User: The target is a DUF3263 domain-containing protein from Branchiibius hedensis, and the binder is an antibody Fv.

Target sequence: MSETRSNAESRPSMADLLAFERAWLGRRRDGAYDAAVRQEFGVTTVRHLQRVNALLDDPEAMALDPVTCRVLRSRRAAGMRQRG

Starting design: VH: QVQLVQSGAEVKKPGSSVKVSCKASGGTFKNVAIGWVRQAPGQGLEWVGSVFIRFGVANYARKFQGRVTITADKSSNIAYMELTSLRFEDTAVYYCARVEGYSGSGDDSLGYEYLAVWGQGTTVTVSS VL: QSALTQPPSASGSPGQSVTISCTGTYNDGDDYYALSWYQQHAGKVPKLMIFEVSKRASGVPDRFSGSKSGNTASLTVSGLQAEDEADYYCSSFDYDTRKGVFGGGTKLTVL

Backbone model:
Amino acid sequence: MSETRSNAESRPSMADLLAFERAWLGRRRDGAYDAAVRQEFGVTTVRHLQRVNALLDDPEAMALDPVTCRVLRSRRAAGMRQRG
Amino acid sequence: QVQLVQSGAEVKKPGSSVKVSCKASGGTFKNVAIGWVRQAPGQGLEWVGSVFIRFGVANYARKFQGRVTITADKSSNIAYMELTSLRFEDTAVYYCARVEGYSGSGDDSLGYEYLAVWGQGTTVTVSS
Amino acid sequence: QSALTQPPSASGSPGQSVTISCTGTYNDGDDYYALSWYQQHAGKVPKLMIFEVSKRASGVPDRFSGSKSGNTASLTVSGLQAEDEADYYCSSFDYDTRKGVFGGGTKLTVL
């Protein structure tokens, strides 16, 4: 199996979370996404998305990566409308 | 000083495949994407796809979905584009380019991506 | 399904100003274009001239300027010189799909 150690010992920065999400913007969050989250961050997708959702409301995130924040905020709003 | 150096020209038969490499040097490669653009003789520029080197995540233009695979080796900073089931119309120059624009800087930055540095191009000729 | 439309050709005499248009299809949920412009001399690799609509890339003379009005971006070349004869492409990026798109290109001829 790959030597790459778990990222459970690394606390991801806001910049790392945003960079990962920017890379995945054009891809579905399927099993490949779940595997990538576990490989990169060492957590479940549920936990990862809680972190992402929390950072989207932080002005610092907007300053770091405004495009990713705007796209993800738009998707969150659309998802709420779809469920509602 | 960032440079992108591509592999040499290729002559291929229809139905075969080609794999073009793009080695990035000079600079940091954290959060770097490599885009791939092609240009058939006498034609304009056409987007093929991209890969985010750090994560190995690739995205493809719809036209190439199913025939193209774009990968990266982050330890060597090389991106690869492989195109299969080659046709005569795949004859083109294939460029890689470094995608910039990941960080905003102040209120004036939009953070949108652009192709800042281009490789020299790799000519792929598909002929029988 | 984004598309960028450019005129196929443009021309001007040395010293004049020429404007090349790039008209885009409106993207869902995004009112702003990430527009860049590339210059390509015959047989050469493309070169970034303008990014984020109006910002000049390093080393690009200030006689090249970019602007946008509505869904049309413009590249203006003032003080036209013989060396400006080239193909010019606009490009945009759809962040929902991570897909780039290029305009069809404009051949600029210096008369």
């Amino acid at each position: 199996m790959s030597e790459t150690r778990s990222n459970a010992e690394s606390r991801p920065s806001m910049a790392d979370l945003l960079a990962f999400e920017r890379a995945w913007l054009g891809r579905r969050r399927d099993g490949a996404y779940d595997a990538a989250v576990r490989q990169e961050f060492g957590v479940t997708t549920v936990r990862h998305l809680q972190r992402v959702n929390a950072l989207l409301d932080d002005p610092e995130a907007m300053a770091l990566d405004p495009v990713t924040c705007r796209v993800l905020r738009s998707r969150r709003a659309a998802g709420m409308r779809q469920r509602g | 000083q960032v440079q992108l150096v591509q592999s040499g020209a290729e002559v291929k038969k229809p139905g075969s495949s080609v794999k073009v490499s793009c080695k990035a040097s000079g600079g940091t490669f954290k959060n770097v994407a490599i885009g791939w653009v092609r240009q058939a003789p006498g034609q304009g520029l056409e987007w093929v796809g991209s890969v985010f080197i750090r994560f190995g995540v690739a995205n493809y233009a719809r036209k190439f979905q199913g025939r193209v695979t774009i990968t990266a080796d982050k330890s060597s900073n090389i991106a690869y584009m492989e195109l299969t089931s080659l046709r005569f119309e795949d004859t083109a120059v294939y460029y890689c380019a470094r995608v910039e624009g990941y960080s905003g800087s102040g209120d004036d930055s939009l953070g949108y991506e652009y192709l800042a540095v281009w490789g020299q191009g790799t000519t792929v000729t598909v002929s029988s | 399904q984004s598309a960028l439309t450019q005129p196929p050709s443009a021309s001007g005499s040395p010293g004049q100003s020429v404007t090349i248009s790039c008209t885009g299809t409106y993207n869902d949920g995004d009112d702003y274009y990430a527009l860049s412009w590339y210059q390509q001399h015959a047989g050469k690799v493309p070169k970034l001239m303008i990014f984020e609509v109006s910002k000049r890339a390093s080393g690009v003379p200030d006689r090249f300027s970019g602007s946008k009005s509505g869904n049309t971006a413009s590249l203006t070349v003032s003080g036209l010189q013989a060396e400006d004869e080239a193909d010019y492409y606009c490009s945009s990026f759809d962040y929902d799909t991570r897909k780039g798109v290029f305009g069809g290109g404009t051949k600029l001829t210096v008369l």

What site does the antibody face?

Model: A mostly helical surface, where nonpolar Ala19, Phe20, Ala23, Trp24 and Val67 lie among charged Asp16, Arg22, Glu40 and Arg75. Target residues have no prefix, while H: and L: mark the antibody's heavy and light chains, each numbered sequentially. All structures and outcomes come from comparing computed models, not from measurement.

User: Round 1 swaps H: glycine 101 to isoleucine, L: tyrosine 95 to tryptophan and L: aspartate 96 to glycine. What happens?

Model: The set is predicted to be neutral, so the start remains the working design. H:Ile101 packs against Arg22 as H:Tyr102 and H:Glu113 stop doing so, L:Trp95 trades Val67 for Val71, and L:Gly96 loses the salt bridge to Arg75. Gains and losses may cancel.

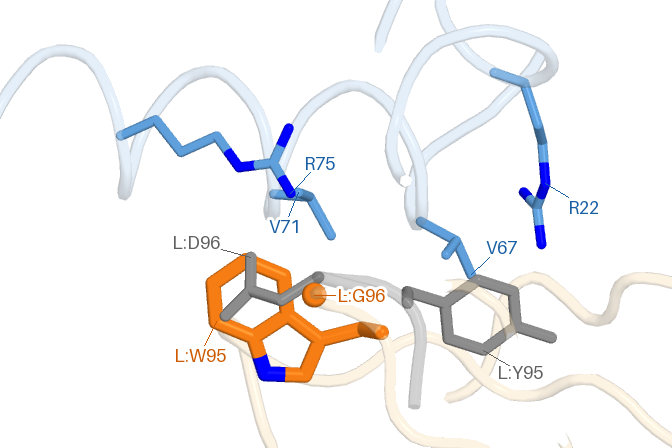
The L:Trp95 and L:Gly96 swaps near Val67, Val71 and Arg75, with old side chains gray, new ones orange and target residues blue. In every panel, a dashed line is a polar contact in that particular model; a bond that most other predictions lack is treated as absent in the text.

User: What about H: asparagine 31 to serine, H: glutamate 113 to histidine, L: tyrosine 95 to histidine and L: aspartate 96 to phenylalanine?

Model: This ranks far worse, and no reliable placement emerges. H:Glu113 and L:Asp96 normally pair with Arg22 and Arg75, so removing these acids plausibly hurts, though packing on Ala19 and Val67 is also at stake.

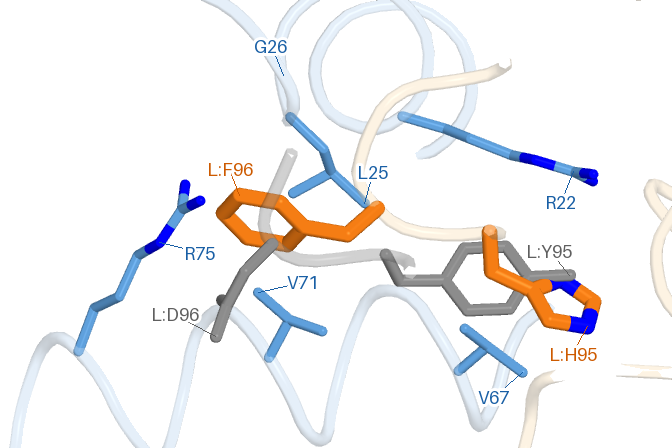
The L:Phe96 and L:His95 swaps near Val67 and Arg75.

User: And H: arginine 54 to tyrosine, H: serine 103 to lysine and H: glycine 111 to alanine?

Model: The modelled interface improves, and this becomes the working design. In CDR-H3, H:Ala111 exchanges glycine's backbone hydrogen bond to Arg22 for packing on Val67, a suitable partner for a methyl group. That may help, but the contacts explain the gain poorly: H:Tyr54 gives up salt bridges to Asp16 and Glu40, and H:Lys103 makes no lasting contact.

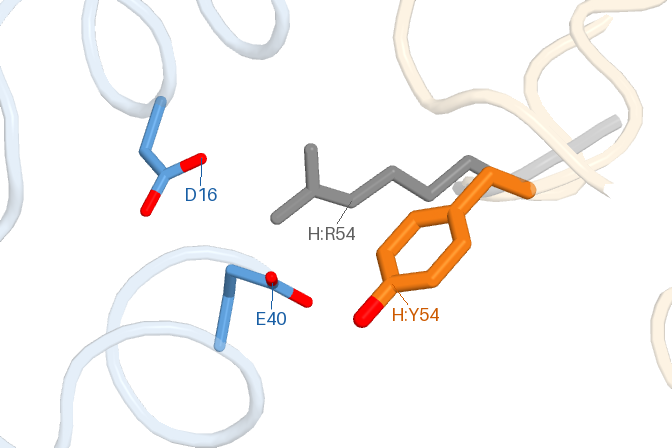
The H:Tyr54 swap beside Asp16 and Glu40.

User: Round 4 takes H: phenylalanine 52 to asparagine, H: valine 57 to leucine, H: leucine 110 to phenylalanine and L: threonine 97 to serine.

Model: It is a much poorer predicted binder, with an uncertain pose. In the working design, H:Phe52 and H:Val57 of CDR-H2 cover Arg22, Ala23 and Trp24, while H:Leu110 rests on Val67 and Arg70. Changing their polarity or shape may spoil that fit.

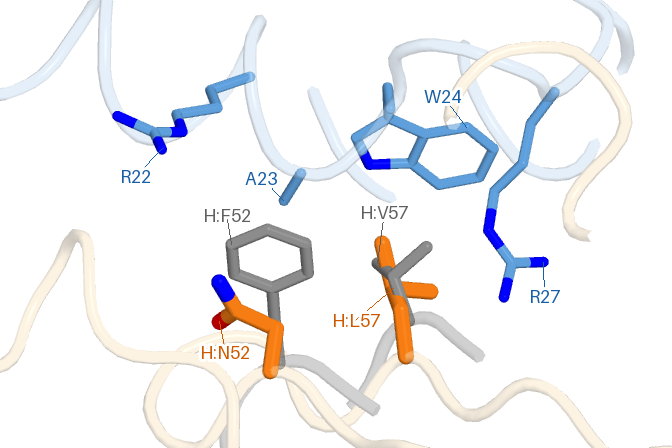
The H:Leu57 and H:Asn52 swaps near Arg22, Ala23 and Trp24.

User: How about H: tyrosine 102 to phenylalanine, L: aspartate 96 to glycine and L: threonine 97 to isoleucine?

Model: The calculation disfavors them. H:Phe102 gains packing on Arg22, but both new CDR-L3 residues lose touch with the target. The missing Arg75 salt bridge may matter, although round 1 tolerates that loss in different company.

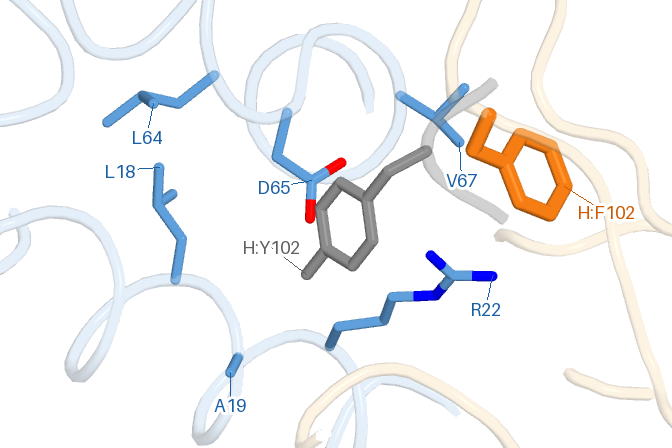
The H:Phe102 swap near Arg22, Leu64 and Val67.

User: What of H: asparagine 31 to glutamine, H: alanine 111 to aspartate, L: tyrosine 32 to aspartate and L: tyrosine 95 to arginine?

Model: The modelled interface deteriorates sharply. H:Gln31 keeps the hydrogen bond to Arg22 and H:Asp111 gains a salt bridge to Arg70, yet neither H:Asp111 nor L:Arg95 retains the packing on Val67. Charged groups probably suit that nonpolar spot badly.

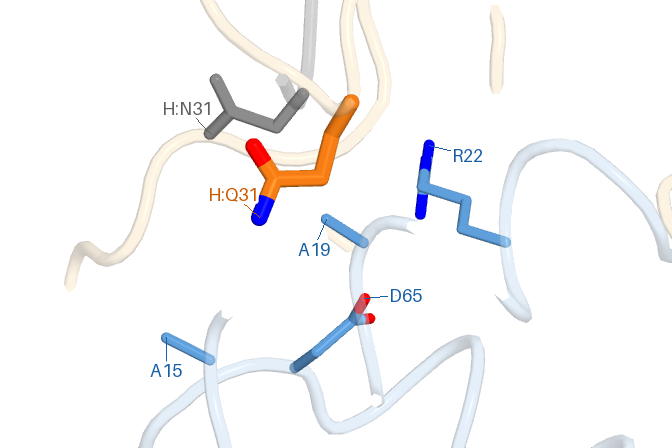
The H:Gln31 swap beside Ala19 and Arg22.

User: Round 7 has H: tyrosine 54 to phenylalanine, H: leucine 110 to phenylalanine, H: alanine 111 to lysine and L: tyrosine 95 to arginine.

Model: This is predicted to be strongly deleterious. H:Leu110, H:Ala111 and L:Tyr95 all press against Val67, whereas their replacements at most graze it, again suggesting that this valine needs cover. H:Phe54 brushes Glu40 just as tyrosine does.

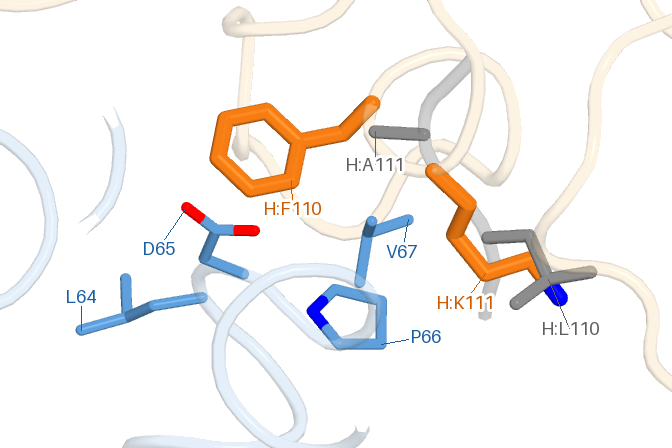
The H:Phe110 and H:Lys111 swaps near Pro66 and Val67, with the old binder overlaid on the new pose.

User: And H: tyrosine 54 to serine, H: valine 57 to isoleucine, H: tyrosine 102 to phenylalanine and H: leucine 110 to methionine?

Model: The variant ranks much worse and cannot be placed with confidence. The fit of H:Val57 on Ala23 and Trp24, or H:Leu110 on Val67, may be sensitive to shape, but the cause is unresolved.

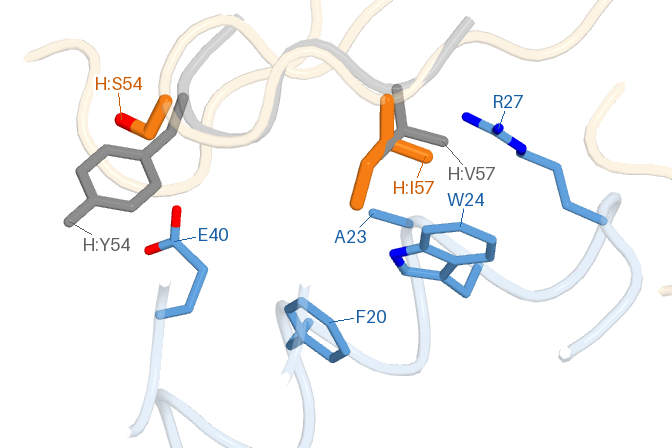
The H:Ile57 and H:Ser54 swaps near Ala23, Trp24 and Glu40.

User: What follows from H: glutamate 100 to lysine, H: glutamate 113 to phenylalanine and L: tyrosine 32 to valine?

Model: They are heavily disfavored by the calculation, leaving no dependable pose. The H:Glu113 salt bridge to Arg22 is removed while H:Lys100 puts positive charge nearby, so repulsion is plausible. The replaced L:Tyr32 only skims Arg70.

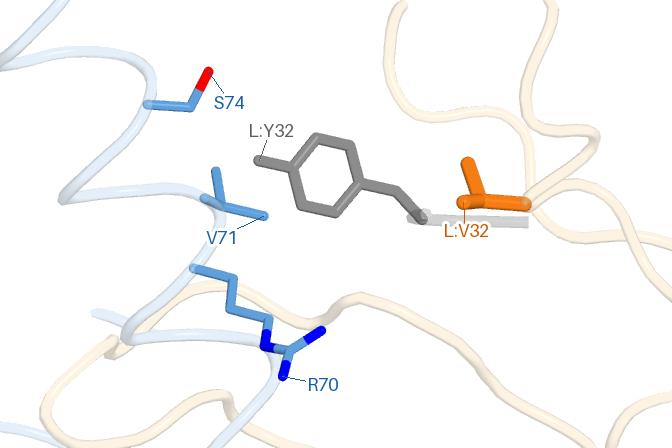
The L:Val32 swap near Arg70 and Val71, overlaid on the earlier pose.

User: Round 10 brings H: threonine 28 to serine, H: tyrosine 102 to serine, H: alanine 111 to glycine and L: arginine 98 to glutamine.

Model: It ranks about level and is not kept. L:Gln98 still lies against Leu25 and Gly26, without arginine's like charge near Arg22, while H:Gly111 loses Val67. These effects may offset each other. Neither serine holds a contact.

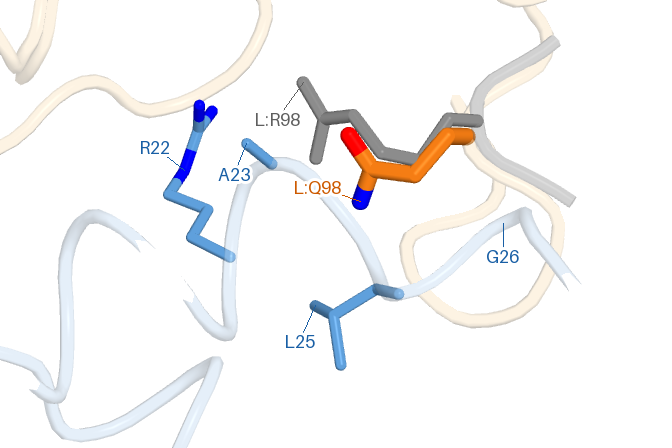
The L:Gln98 swap near Arg22, Leu25 and Gly26.

User: How about H: valine 99 to isoleucine, H: tyrosine 102 to asparagine, H: serine 109 to alanine and L: threonine 97 to leucine?

Model: The prediction is neutral, so the working design stands. H:Asn102 gains packing on Pro66 and Val67 without evident benefit, and the others remain at the fringe of the interface.

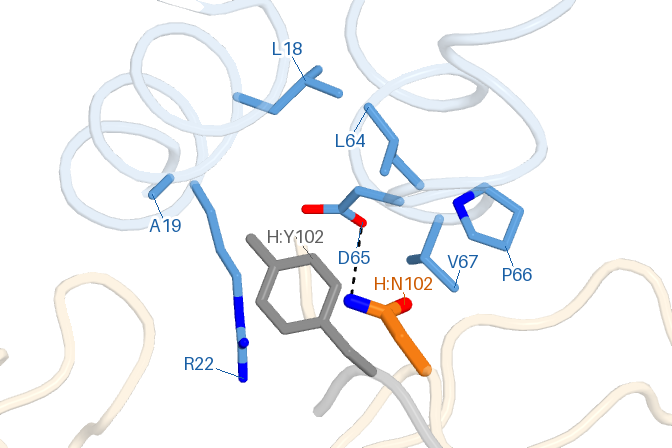
The H:Asn102 swap beside Pro66 and Val67.

User: And H: glycine 101 to tyrosine, L: aspartate 30 to glycine, L: aspartate 96 to glutamate and L: arginine 98 to lysine?

Model: This is a better predicted binder and becomes the working design. Where glycine hardly reaches Arg22, H:Tyr101 packs and hydrogen bonds with it. The longer L:Glu96 keeps the Arg75 salt bridge, adding packing on Val71 and Arg75 and a backbone hydrogen bond with Gly26. L:Lys98 only grazes Arg22, perhaps easing repulsion, and L:Gly30 makes no stable contact. The unchanged L:Tyr95 gains packing on Arg22 and Leu25 and a hydrogen bond to Thr68. No single swap can take the credit.

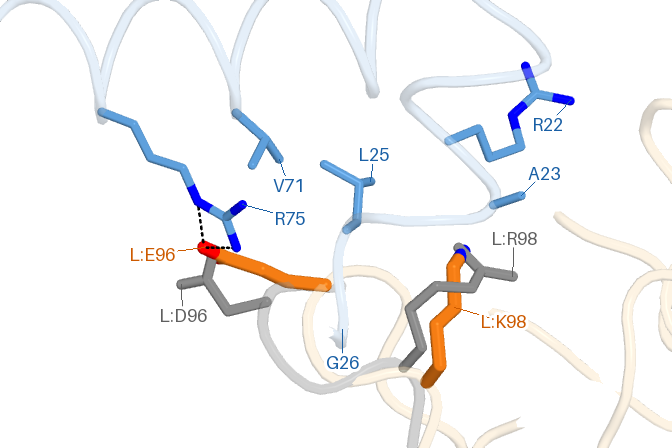
The L:Glu96 and L:Lys98 swaps near Arg22, Gly26, Val71 and Arg75.

User: Round 13 takes H: alanine 58 to threonine, H: tyrosine 101 to threonine, L: glutamate 96 to glycine and L: threonine 97 to valine.

Model: The modelled interface deteriorates greatly, and the pose shifts. H:Thr58 keeps the backbone bond to Arg27, but H:Thr101 meets Val67 instead of Arg22, and L:Gly96 lets go of Gly26, Val71 and Arg75. Loosening the hold on Arg22 and Arg75 together probably contributes.

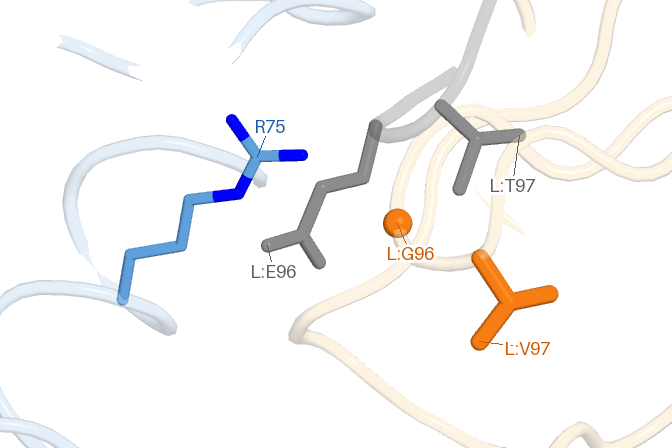
The L:Gly96 and L:Val97 swaps with Arg75, the old binder overlaid on the new pose.

User: What if H: tyrosine 54, H: valine 57, H: alanine 58 and H: tyrosine 101 all go to leucine?

Model: That ranks far worse, with no trustworthy placement. Leucine's side chain cannot hydrogen bond to Arg22 as tyrosine's can, and extra bulk at H:57 may crowd Ala23 and Trp24.

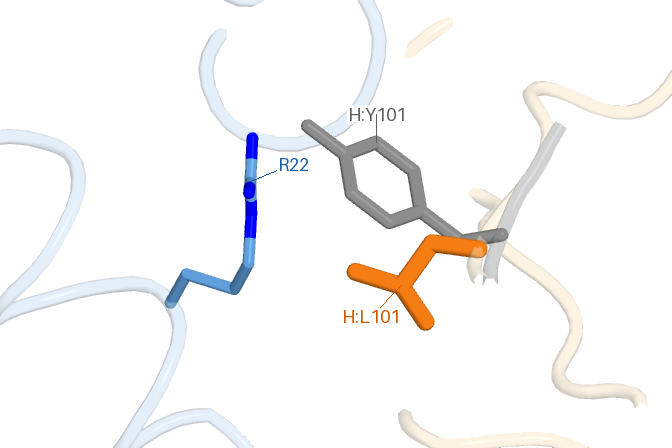
The H:Leu101 swap beside Arg22, overlaid on the earlier pose.

User: And H: lysine 30 to tryptophan, H: asparagine 59 to alanine and H: glycine 106 to glutamine?

Model: The calculation strongly disfavors them and settles on no clear pose. Tryptophan cannot replace the H:Lys30 salt bridge to Asp16. The other positions make little contact, though losing glycine could alter the shape of CDR-H3.

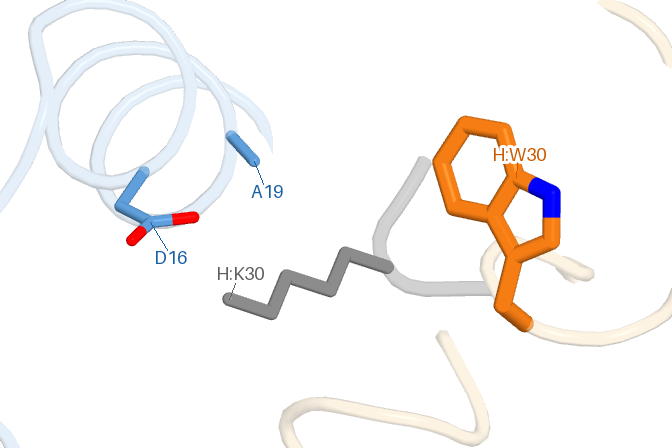
The H:Trp30 swap near Asp16 and Ala19, overlaid on the earlier pose.

User: Round 16 has H: phenylalanine 52 to isoleucine, H: tyrosine 101 to glutamine, L: tyrosine 95 to tryptophan and L: lysine 98 to threonine.

Model: A far poorer predicted binder results, its position unresolved. H:Phe52, H:Tyr101 and L:Tyr95 all lie against Arg22 in the working design. Aromatic rings suit arginine's flat, charged group, so disturbing this cluster is a likely cost.

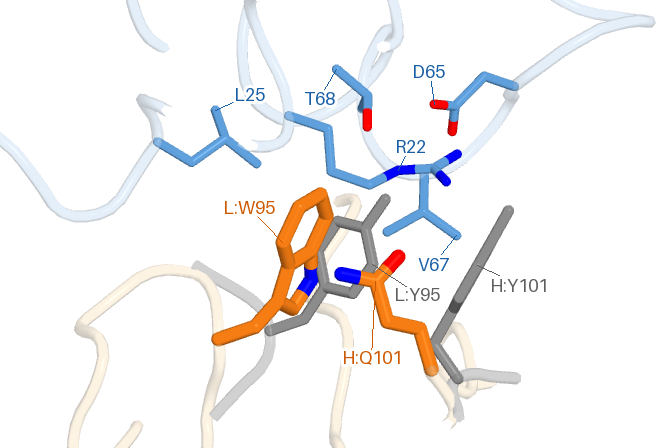
The L:Trp95 and H:Gln101 swaps near Arg22, Val67 and Thr68, overlaid on the earlier pose.

User: What about H: lysine 103 to threonine, H: leucine 110 to tyrosine and L: tyrosine 95 to phenylalanine?

Model: They are predicted to be neutral and are not carried forward. L:Phe95 loses the hydrogen bonds to Arg22 and Thr68 but extends its packing to Thr68 and Val71, suggesting the ring matters more than the hydroxyl. H:Thr103 picks up Pro66 and Val67, while H:110 has no persistent contact either way.

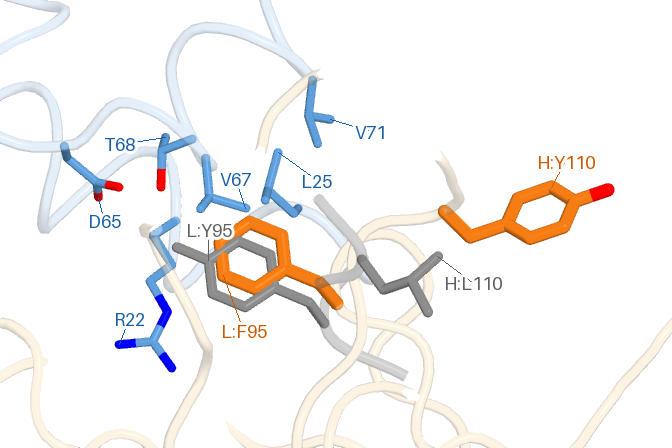
The L:Phe95 and H:Tyr110 swaps with Arg22, Val67 and Thr68.

User: And H: threonine 28 to serine, H: tyrosine 54 to arginine and L: tyrosine 95 to phenylalanine?

Model: The ranking hardly moves, and the working design stays. L:Phe95 packs as in round 17, and H:Ser28 stays clear of the target. H:Arg54 regains its salt bridge to Asp16 as H:Lys30 loses its own, so one partner seems to replace the other.

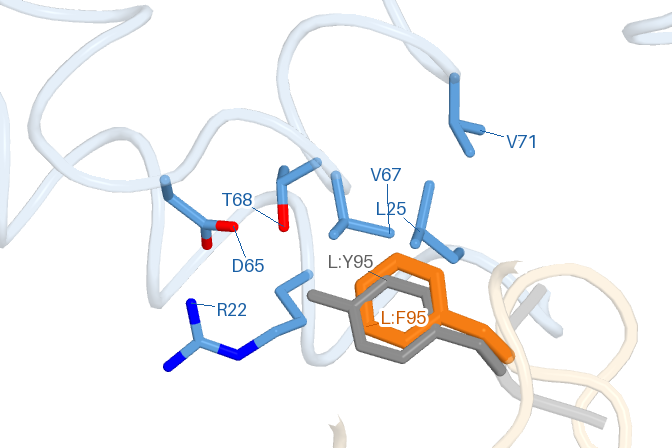
The L:Phe95 swap among Arg22, Leu25, Val67, Thr68 and Val71.

User: Which design is best overall?

Model: The one from round 12, which ranks far better than the start and has a confidently predicted interface. It carries H:Tyr54, H:Lys103 and H:Ala111 from round 3, plus H:Tyr101, L:Gly30, L:Glu96 and L:Lys98.

Final design: VH: QVQLVQSGAEVKKPGSSVKVSCKASGGTFKNVAIGWVRQAPGQGLEWVGSVFIYFGVANYARKFQGRVTITADKSSNIAYMELTSLRFEDTAVYYCARVEYYKGSGDDSLAYEYLAVWGQGTTVTVSS VL: QSALTQPPSASGSPGQSVTISCTGTYNDGGDYYALSWYQQHAGKVPKLMIFEVSKRASGVPDRFSGSKSGNTASLTVSGLQAEDEADYYCSSFDYETKKGVFGGGTKLTVL

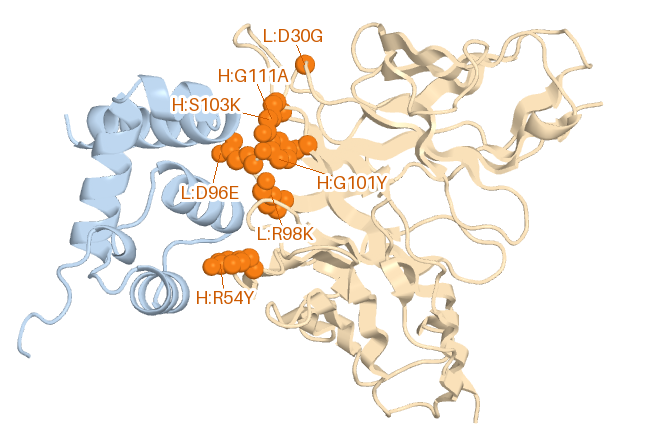
The whole final complex, target pale blue and binder pale orange, with side chains that differ from the start as orange spheres.

User: What does this target want from a binder?

Model: The swaps come in groups, so each preference is an inference. The predictions favor aromatic rings around Arg22: phenylalanine at H:52, tyrosine at H:101, and tyrosine or phenylalanine at L:95, which also covers Val67. They favor complementary charges too, with L:Glu96 facing Arg75 and H:Lys30 facing Asp16. Nonpolar H:Val57 and H:Phe55, the latter never swapped, cover the helix face from Ala19 to Trp24, and the H:58 backbone holds Arg27.

The combinations they disfavor enlarge H:57, put charge at both H:111 and L:95 beside Val67, replace the acidic H:Glu113, or break up the rings around Arg22.